Engineer: The target is a helix-turn-helix domain protein from Coriobacterium glomerans.

Target sequence: MRALTSHGLGAQPNIVPTKFSLTFTETLRALMDAKGLRQVDLQSELISKAYLSKLLRGNIKEPTWRRACAMIDALGISLDEFRALQLQGGLPR

Starting minibinder: SLSLAERIQDSTFSILDRNEPGAKELISSALKDYLDGLEEEILQNSEDSAAKEFRSVLKENLPGVSDEVIDEVVEAFRRIIREYKRSR

The predicted pose of the binder on its target:
């Protein structure tokens, strides 16, 4: 009965973060630095060199969902982990 | 109907074909690459910033093309961007 639902804790609180502490790009840079990843390591069919350059220069501030997912997958972390870092203001100093 | 990227490519190639035969073959790969993500960029950035970037791409790939022709391509780009933003 409870094992058939992962949400046995009842309704979630109505609290939703209203503001990220970091932009997508700031979070991406922090994780690239922490993991020793280069721009070429994030490129894929959805993420061209030119697209990534625009993003890292700040000419694109918010990627589309599909492009964000592709870049986060290349970082090797979950969407939830990425979002948590973005909300919290990044990695510990 | 044509996408923003297709409109800019068609305009650019038309102007180049008219003024600089063979130039479109020199830039076609770089232009296609540049146009990726352009819609996202122009919705989040100024026309002036986008036009500067576009001009740099043209000058880097078409060093033998006159500034007059480059200016015509960039001006057409600006008109297309303004029309696109106005219609959204």
């Amino acid at each position: 009965m409870r094992a058939l639902t992962s949400h046995g804790l009842g309704a979630q609180p109505n609290i939703v973060p209203t503001k990220f502490s970091l932009t997508f790009t700031e979070t991406l840079r922090a994780l690239m630095d922490a993991k020793g990843l280069r721009q070429v390591d994030l490129q894929s069919e959805l993420i061209s060199k030119a697209y990534l350059s625009k993003l890292l220069r700040g000419n694109i501030k918010e990627p589309t969902w599909r492009r964000a997912c592709a870049m986060i997958d290349a970082l090797g972390i979950s969407l939830d982990e990425f979002r948590a870092l973005q909300l919290q203001g990044g990695l510990p100093r | 109907s044509l996408s923003l990227a297709e409109r800019i490519q068609d305009s650019t190639f038309s102007i180049l074909d008219r003024n600089e035969p063979g130039a479109k073959e020199l830039i076609s790969s770089a232009l296609k690459d540049y146009l990726d993500g352009l819609e996202e960029e122009i919705l989040q950035n100024s026309e002036d910033s986008a036009a500067k970037e576009f001009r740099s791409v043209l000058k880097e790939n078409l060093p033998g093309v006159s500034d007059e022709v480059i200016d015509e391509v960039v001006e057409a780009f600006r008109r297309i961007i303004r029309e696109y933003k106005r219609s959204r």

Analyst: All structures and binding outcomes here are computed predictions, not laboratory measurements.

Engineer: What does L38->Y/E40->V/Q44->R/E53->D do to the binder? L38 grazes target K54, E40 contacts target Y51, I60, T64 and R67, Q44 meets target I60 through E62, and E53 pairs with target R57.

Analyst: Predicted binding is greatly reduced, and the binder cannot be placed reliably. Losing E40's charge and hydrogen bonds may matter, but the edits cannot be separated.

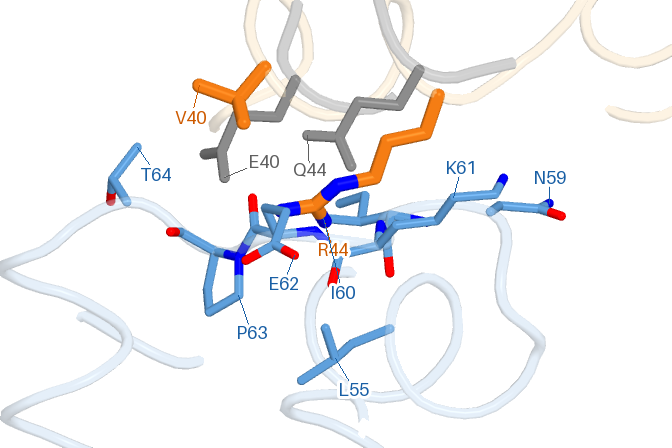
E40->V and Q44->R overlaid on the earlier pose, with old side chains gray, new ones orange, and target residues, including I60, K61 and T64, blue. In every panel, a dashed line is a polar contact in that particular model; the text counts only contacts that most of the models share.

Engineer: And Q44->E alone? The glutamine rests on target I60 and hydrogen-bonds to the target backbone at K61 and E62.

Analyst: It ranks about the same. The glutamate lies against target K61, and binder D33 meets target A50, while binder Y34 and E41 lose some contacts. The glutamine's hydrogen bonds appear dispensable.

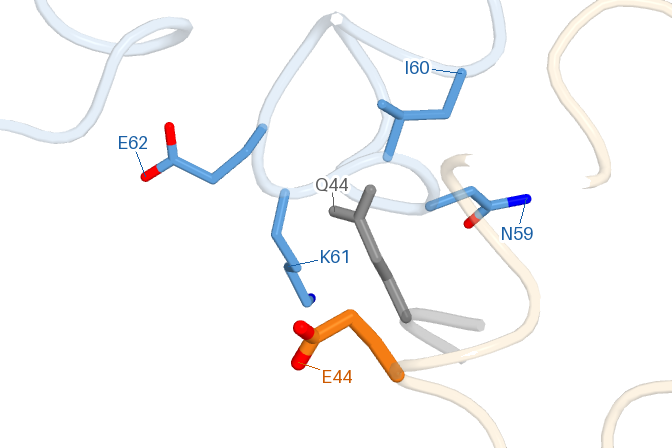
Q44->E beside target I60, K61 and E62.

Engineer: What about R79->E, in helix 5, which has no lasting target contact?

Analyst: Predicted binding is essentially unchanged. The reversed charge stays off the interface, though binder Y34 stops resting against target K54.

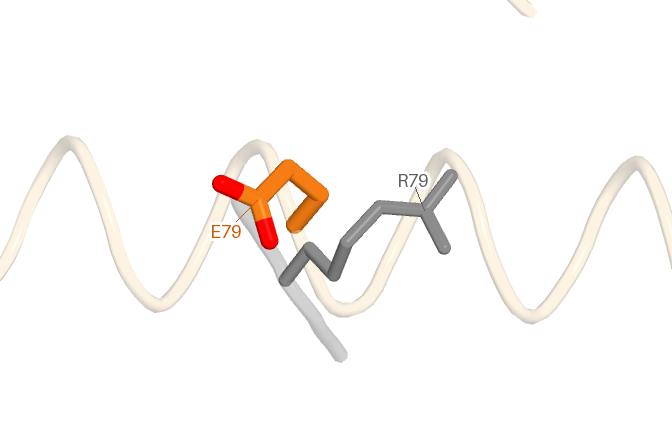
R79->E, with no target residue nearby.

Engineer: Consider D36->S/L38->F/N45->S/E53->L. Loop residue D36 bonds to target S48, K54 and R67, L38 brushes target K54, and N45 and E53 hydrogen-bond to target N59.

Analyst: This falls far behind in the prediction, with no dependable pose. It removes the acids that pair with target R67 and R57, a plausible cause, though no edit is isolated.

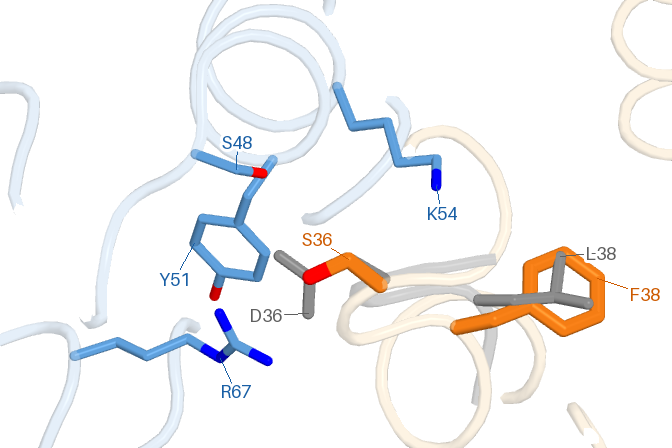
D36->S and L38->F overlaid on the earlier pose, near target S48, K54 and R67.

Engineer: How does E41->M/S49->V/E53->D/R79->E fare? E41, in helix 3, lies against target K54, N59 and I60. S49 grazes target N59, E53 bonds to target R57 and N59, and R79 is off the interface.

Analyst: Predicted binding is improved, and this replaces the start as the working design. M41 rests on target K54 and N59, V49 still only grazes, and D53 keeps the glutamate's bonds. Binder N45 now hydrogen-bonds to target K61 and the backbone of N59. Flexible, uncharged methionine may let that loop settle, but the gain belongs to the set.

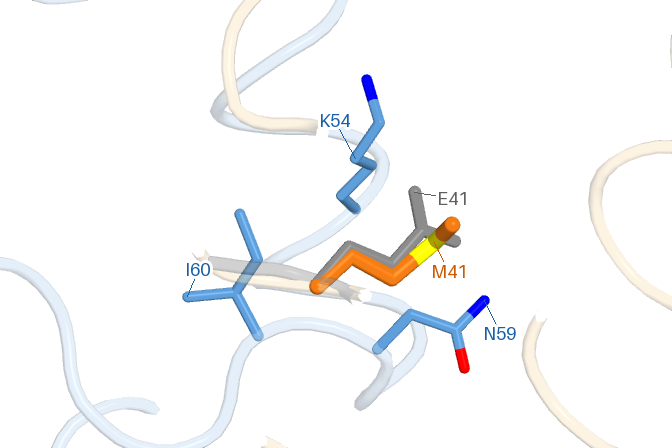
E41->M beside target K54, N59 and I60.

Engineer: Take E40->F/N45->S/D53->Q. E40 forms a salt bridge with target R67, N45 bonds to target N59 and K61, and D53 pairs with target R57.

Analyst: It ranks far worse, and its placement is uncertain. Neither phenylalanine nor glutamine can form a salt bridge, and serine is shorter than asparagine, so any of them could contribute.

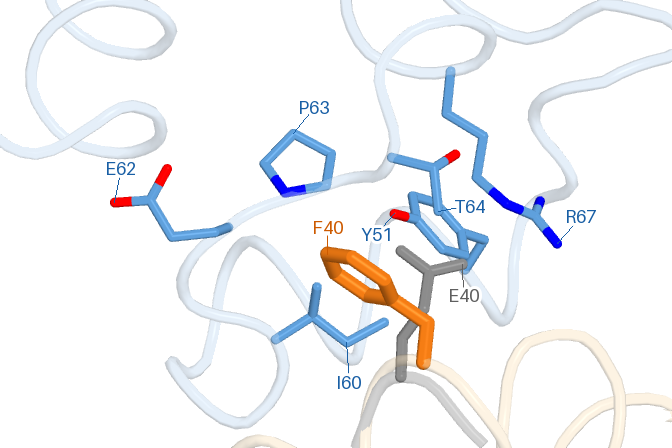
E40->F overlaid on the earlier pose, near target Y51, T64 and R67.

Engineer: What about just E40->R? Besides pairing with target R67, this helix 3 glutamate hydrogen-bonds to target Y51 and the backbone of T64.

Analyst: That is predicted to impair binding severely, leaving no trustworthy pose. Arginine would put a bulky positive group beside target R67, in a site that seems suited to an acid.

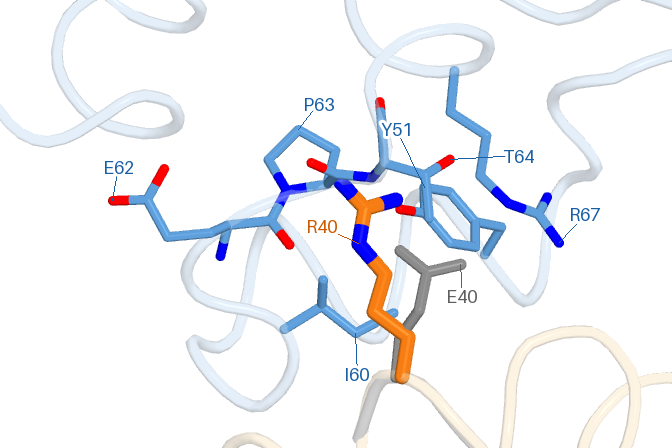
E40->R overlaid on the earlier pose, near target Y51, T64 and R67.

Engineer: And I81->V, in helix 5, without any steady target contact?

Analyst: It comes out ahead in the prediction and joins the working design. Valine makes no steady contact either, so the interface does not explain the gain.

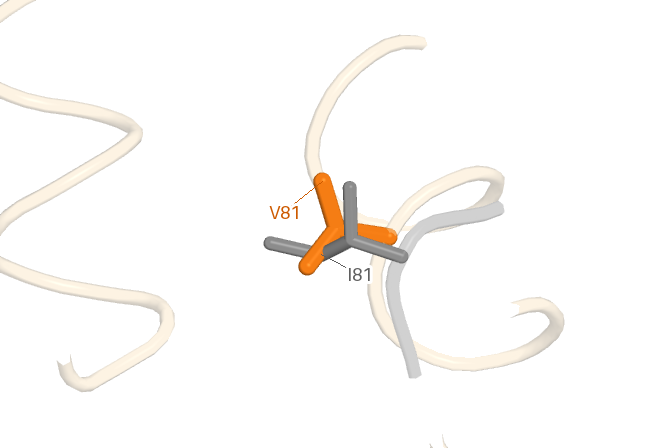
I81->V, with no target residue in range.

Engineer: What happens with M41->E? The methionine lies against target K54 and N59.

Analyst: Predicted binding is sharply reduced. Glutamate adds a salt bridge to target K54 and a hydrogen bond to target N59, yet binder N45 loses its bonds to target N59 and K61. The local gains may come at that neighbor's expense in this sequence.

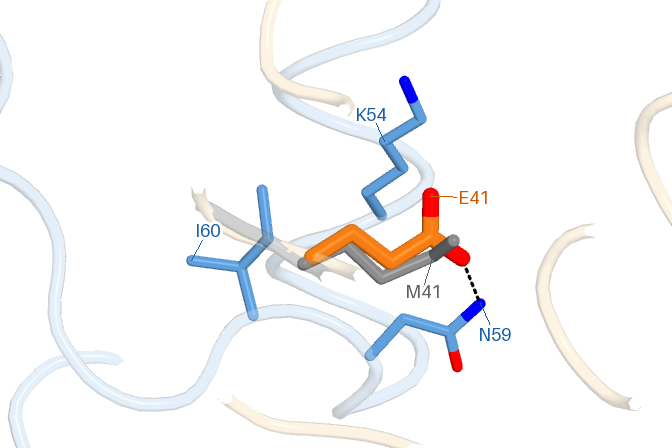
M41->E beside target K54, N59 and I60.

Engineer: How about I42->V/V65->A/R88->Q? I42 is in helix 3, the others are in loops, and none consistently touches the target.

Analyst: The prediction is about level. The replacements also stay clear of the target, and they are not kept.

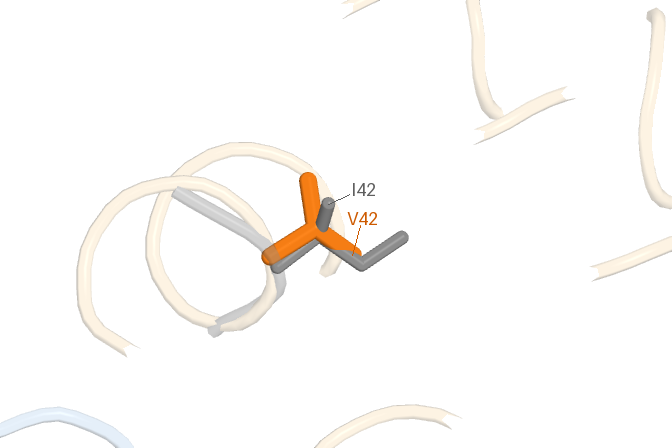
I42->V, with no target residue nearby.

Engineer: What does N45->H do? This loop asparagine hydrogen-bonds to target K61 and the backbone of N59.

Analyst: The variant ranks much worse, with no reliable docking. Histidine can hydrogen-bond too, but its ring probably cannot reproduce the smaller amide's geometry.

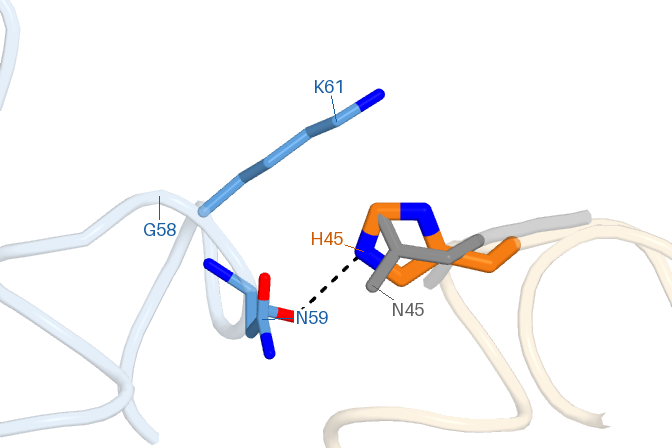
N45->H near target G58, N59 and K61.

Engineer: And R88->Q by itself, at the binder's C-terminus, off the interface?

Analyst: Predicted binding hardly moves. Glutamine finds no target partner either, and the working design stands.

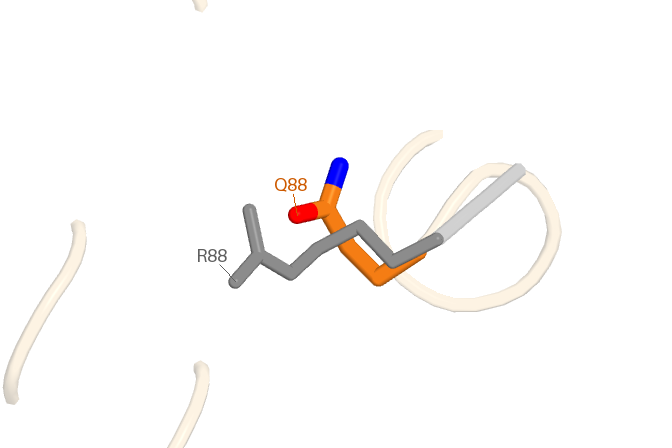
R88->Q, with no target residue in range.

Engineer: Consider V49->F, in helix 4, where valine just brushes target N59.

Analyst: It comes out far behind in the prediction. Phenylalanine presses against target N59, while binder M41 loses its contact with target K54. The large ring may nudge the neighboring interface out of place.

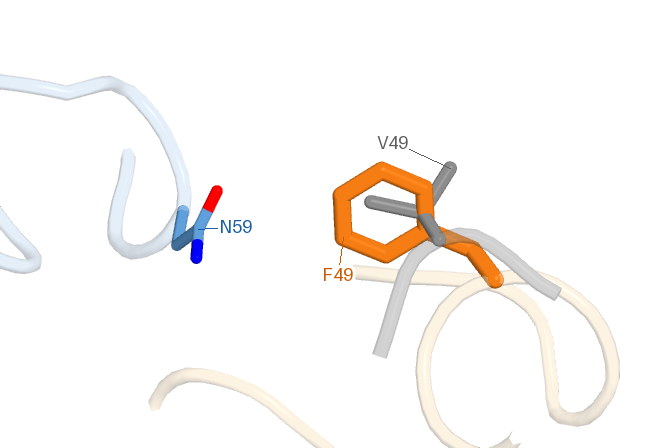
V49->F beside target N59.

Engineer: What of E20->D/S28->R/K32->L? E20 is in a loop and the others are in helix 2, all without steady target contacts.

Analyst: The ranking is much the same, so none is kept. The new side chains stay off the target, and binder Q44 loses a backbone hydrogen bond to target K61, apparently at little cost.

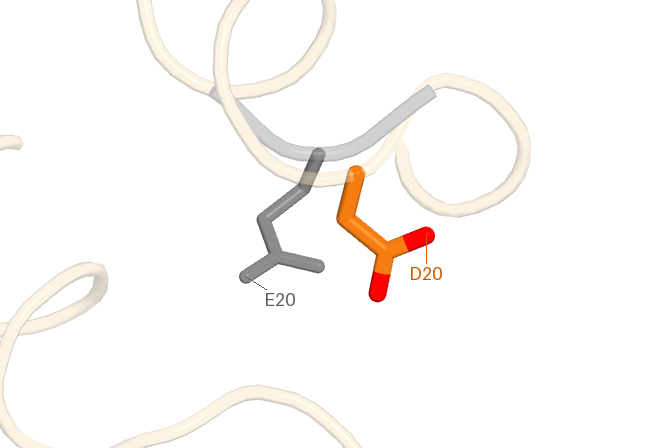
E20->D, with no target residue nearby.

Engineer: Take D33->N/Y34->W/L38->A/M41->E. D33 grazes target A50, Y34 and M41 rest on target K54, and L38 brushes it.

Analyst: Predicted binding is about unchanged, as the working design remains. W34 keeps tyrosine's packing and backbone hydrogen bond to target K54. E41 hydrogen-bonds to target N59, while binder D53 and Q44 lose bonds to target N59 and K61, respectively. Binder N45 keeps its bonds here, which may explain why glutamate is tolerated in this combination but not alone.

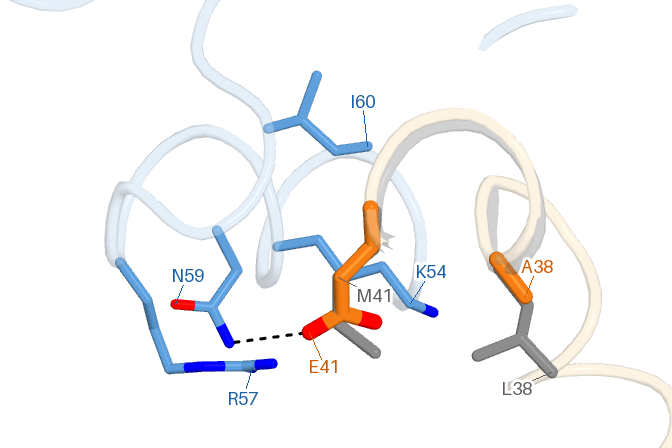
M41->E and L38->A near target K54, R57 and N59.

Engineer: How about Q9->R/V57->F/R88->Q? These sit in helix 1, helix 4 and the tail, none steadily touching the target.

Analyst: This is predicted to improve binding and becomes the working design. No new target contact accounts for it. R88->Q was neutral alone, which suggests Q9->R, V57->F or the combination is responsible.

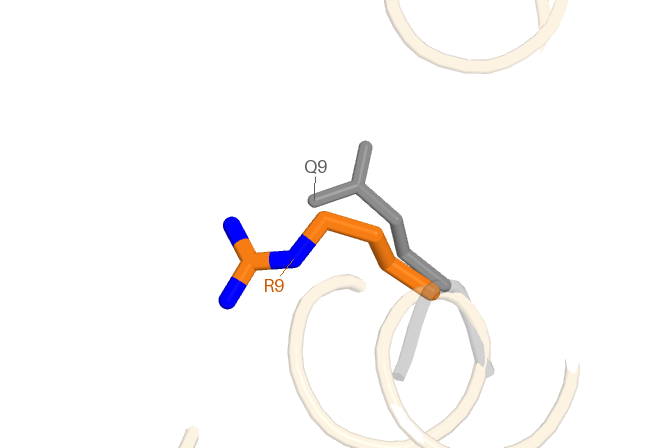
Q9->R, with no target residue in range.

Engineer: And N45->P, at the asparagine that bonds to target N59 and K61?

Analyst: Predicted binding is greatly reduced, with no convincing pose. Proline lacks the side-chain amide and restricts the backbone, and either could disrupt this loop's hold.

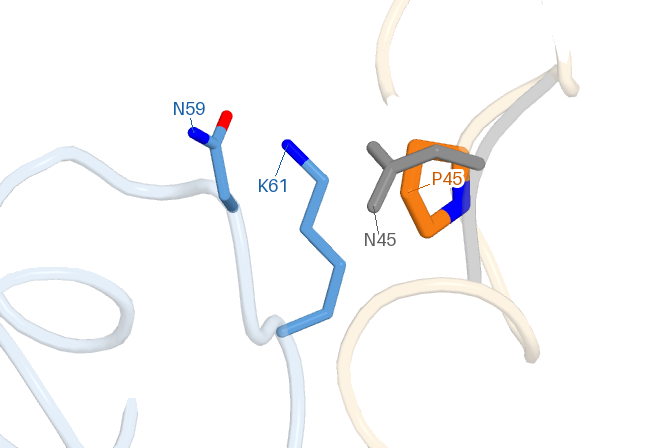
N45->P near target N59 and K61.

Engineer: What about G37->A/E40->D/Q44->R? Loop residue G37 skims target Y51, K54, I60 and R67, E40 bonds to target Y51, T64 and R67, and Q44 meets target I60 through E62.

Analyst: It ranks far worse and cannot be positioned with confidence. Aspartate keeps the charge but may fall short, alanine may crowd a tight spot, and arginine may repel target K61. Their separate effects are unknown.

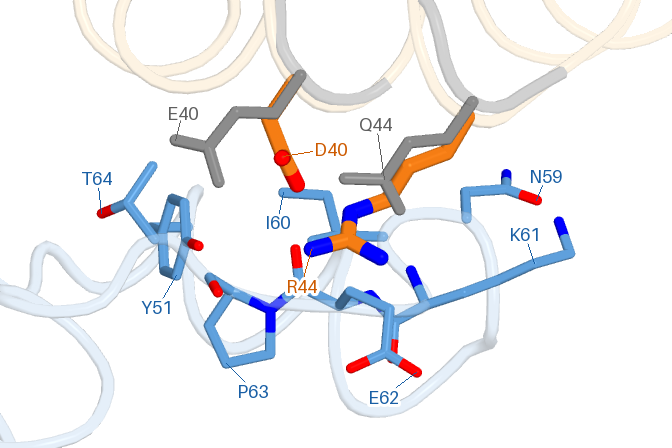
E40->D and Q44->R overlaid on the earlier pose, near target Y51, K61 and T64.

Engineer: Which design is best overall?

Analyst: The one carrying Q9->R/E41->M/S49->V/E53->D/V57->F/R79->E/I81->V/R88->Q. It ranks far better than the start, with a confident predicted interface.

Final sequence: SLSLAERIRDSTFSILDRNEPGAKELISSALKDYLDGLEEMILQNSEDVAAKDFRSFLKENLPGVSDEVIDEVVEAFREIVREYKRSQ

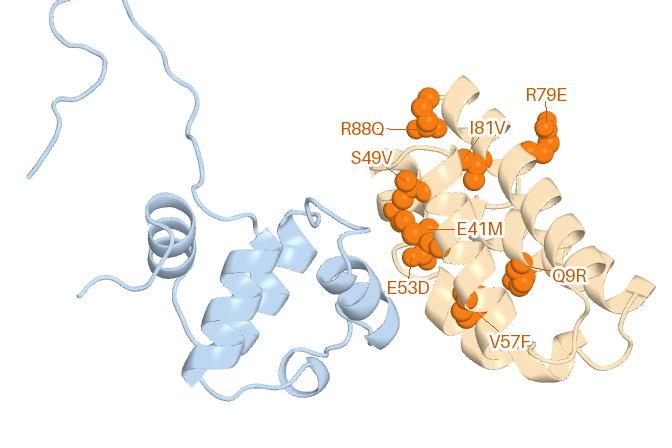
The final complex, with the target pale blue, the binder pale orange, and side chains that differ from the start as orange spheres.

Engineer: What does this target want from a binder?

Analyst: The predictions favor acids facing its arginines: binder D36 and E40 at target R67, and binder D53 at target R57, where glutamate makes the same contacts. E40 also reaches target Y51 and T64, and every variant replacing it falls far behind, though only arginine appears as a lone edit.

Along the target's N59 to E62 loop, they favor asparagine at binder position 45 and methionine at 41, where glutamate's effect depends on the surrounding sequence. Binder position 44 accepts glutamine or glutamate, and an aromatic ring at 34 rests on target K54.

They disfavor a positive charge at binder position 40, histidine or proline at 45, and a bulky ring at 49. Edits away from the interface can also improve predicted binding, for reasons the contacts do not reveal.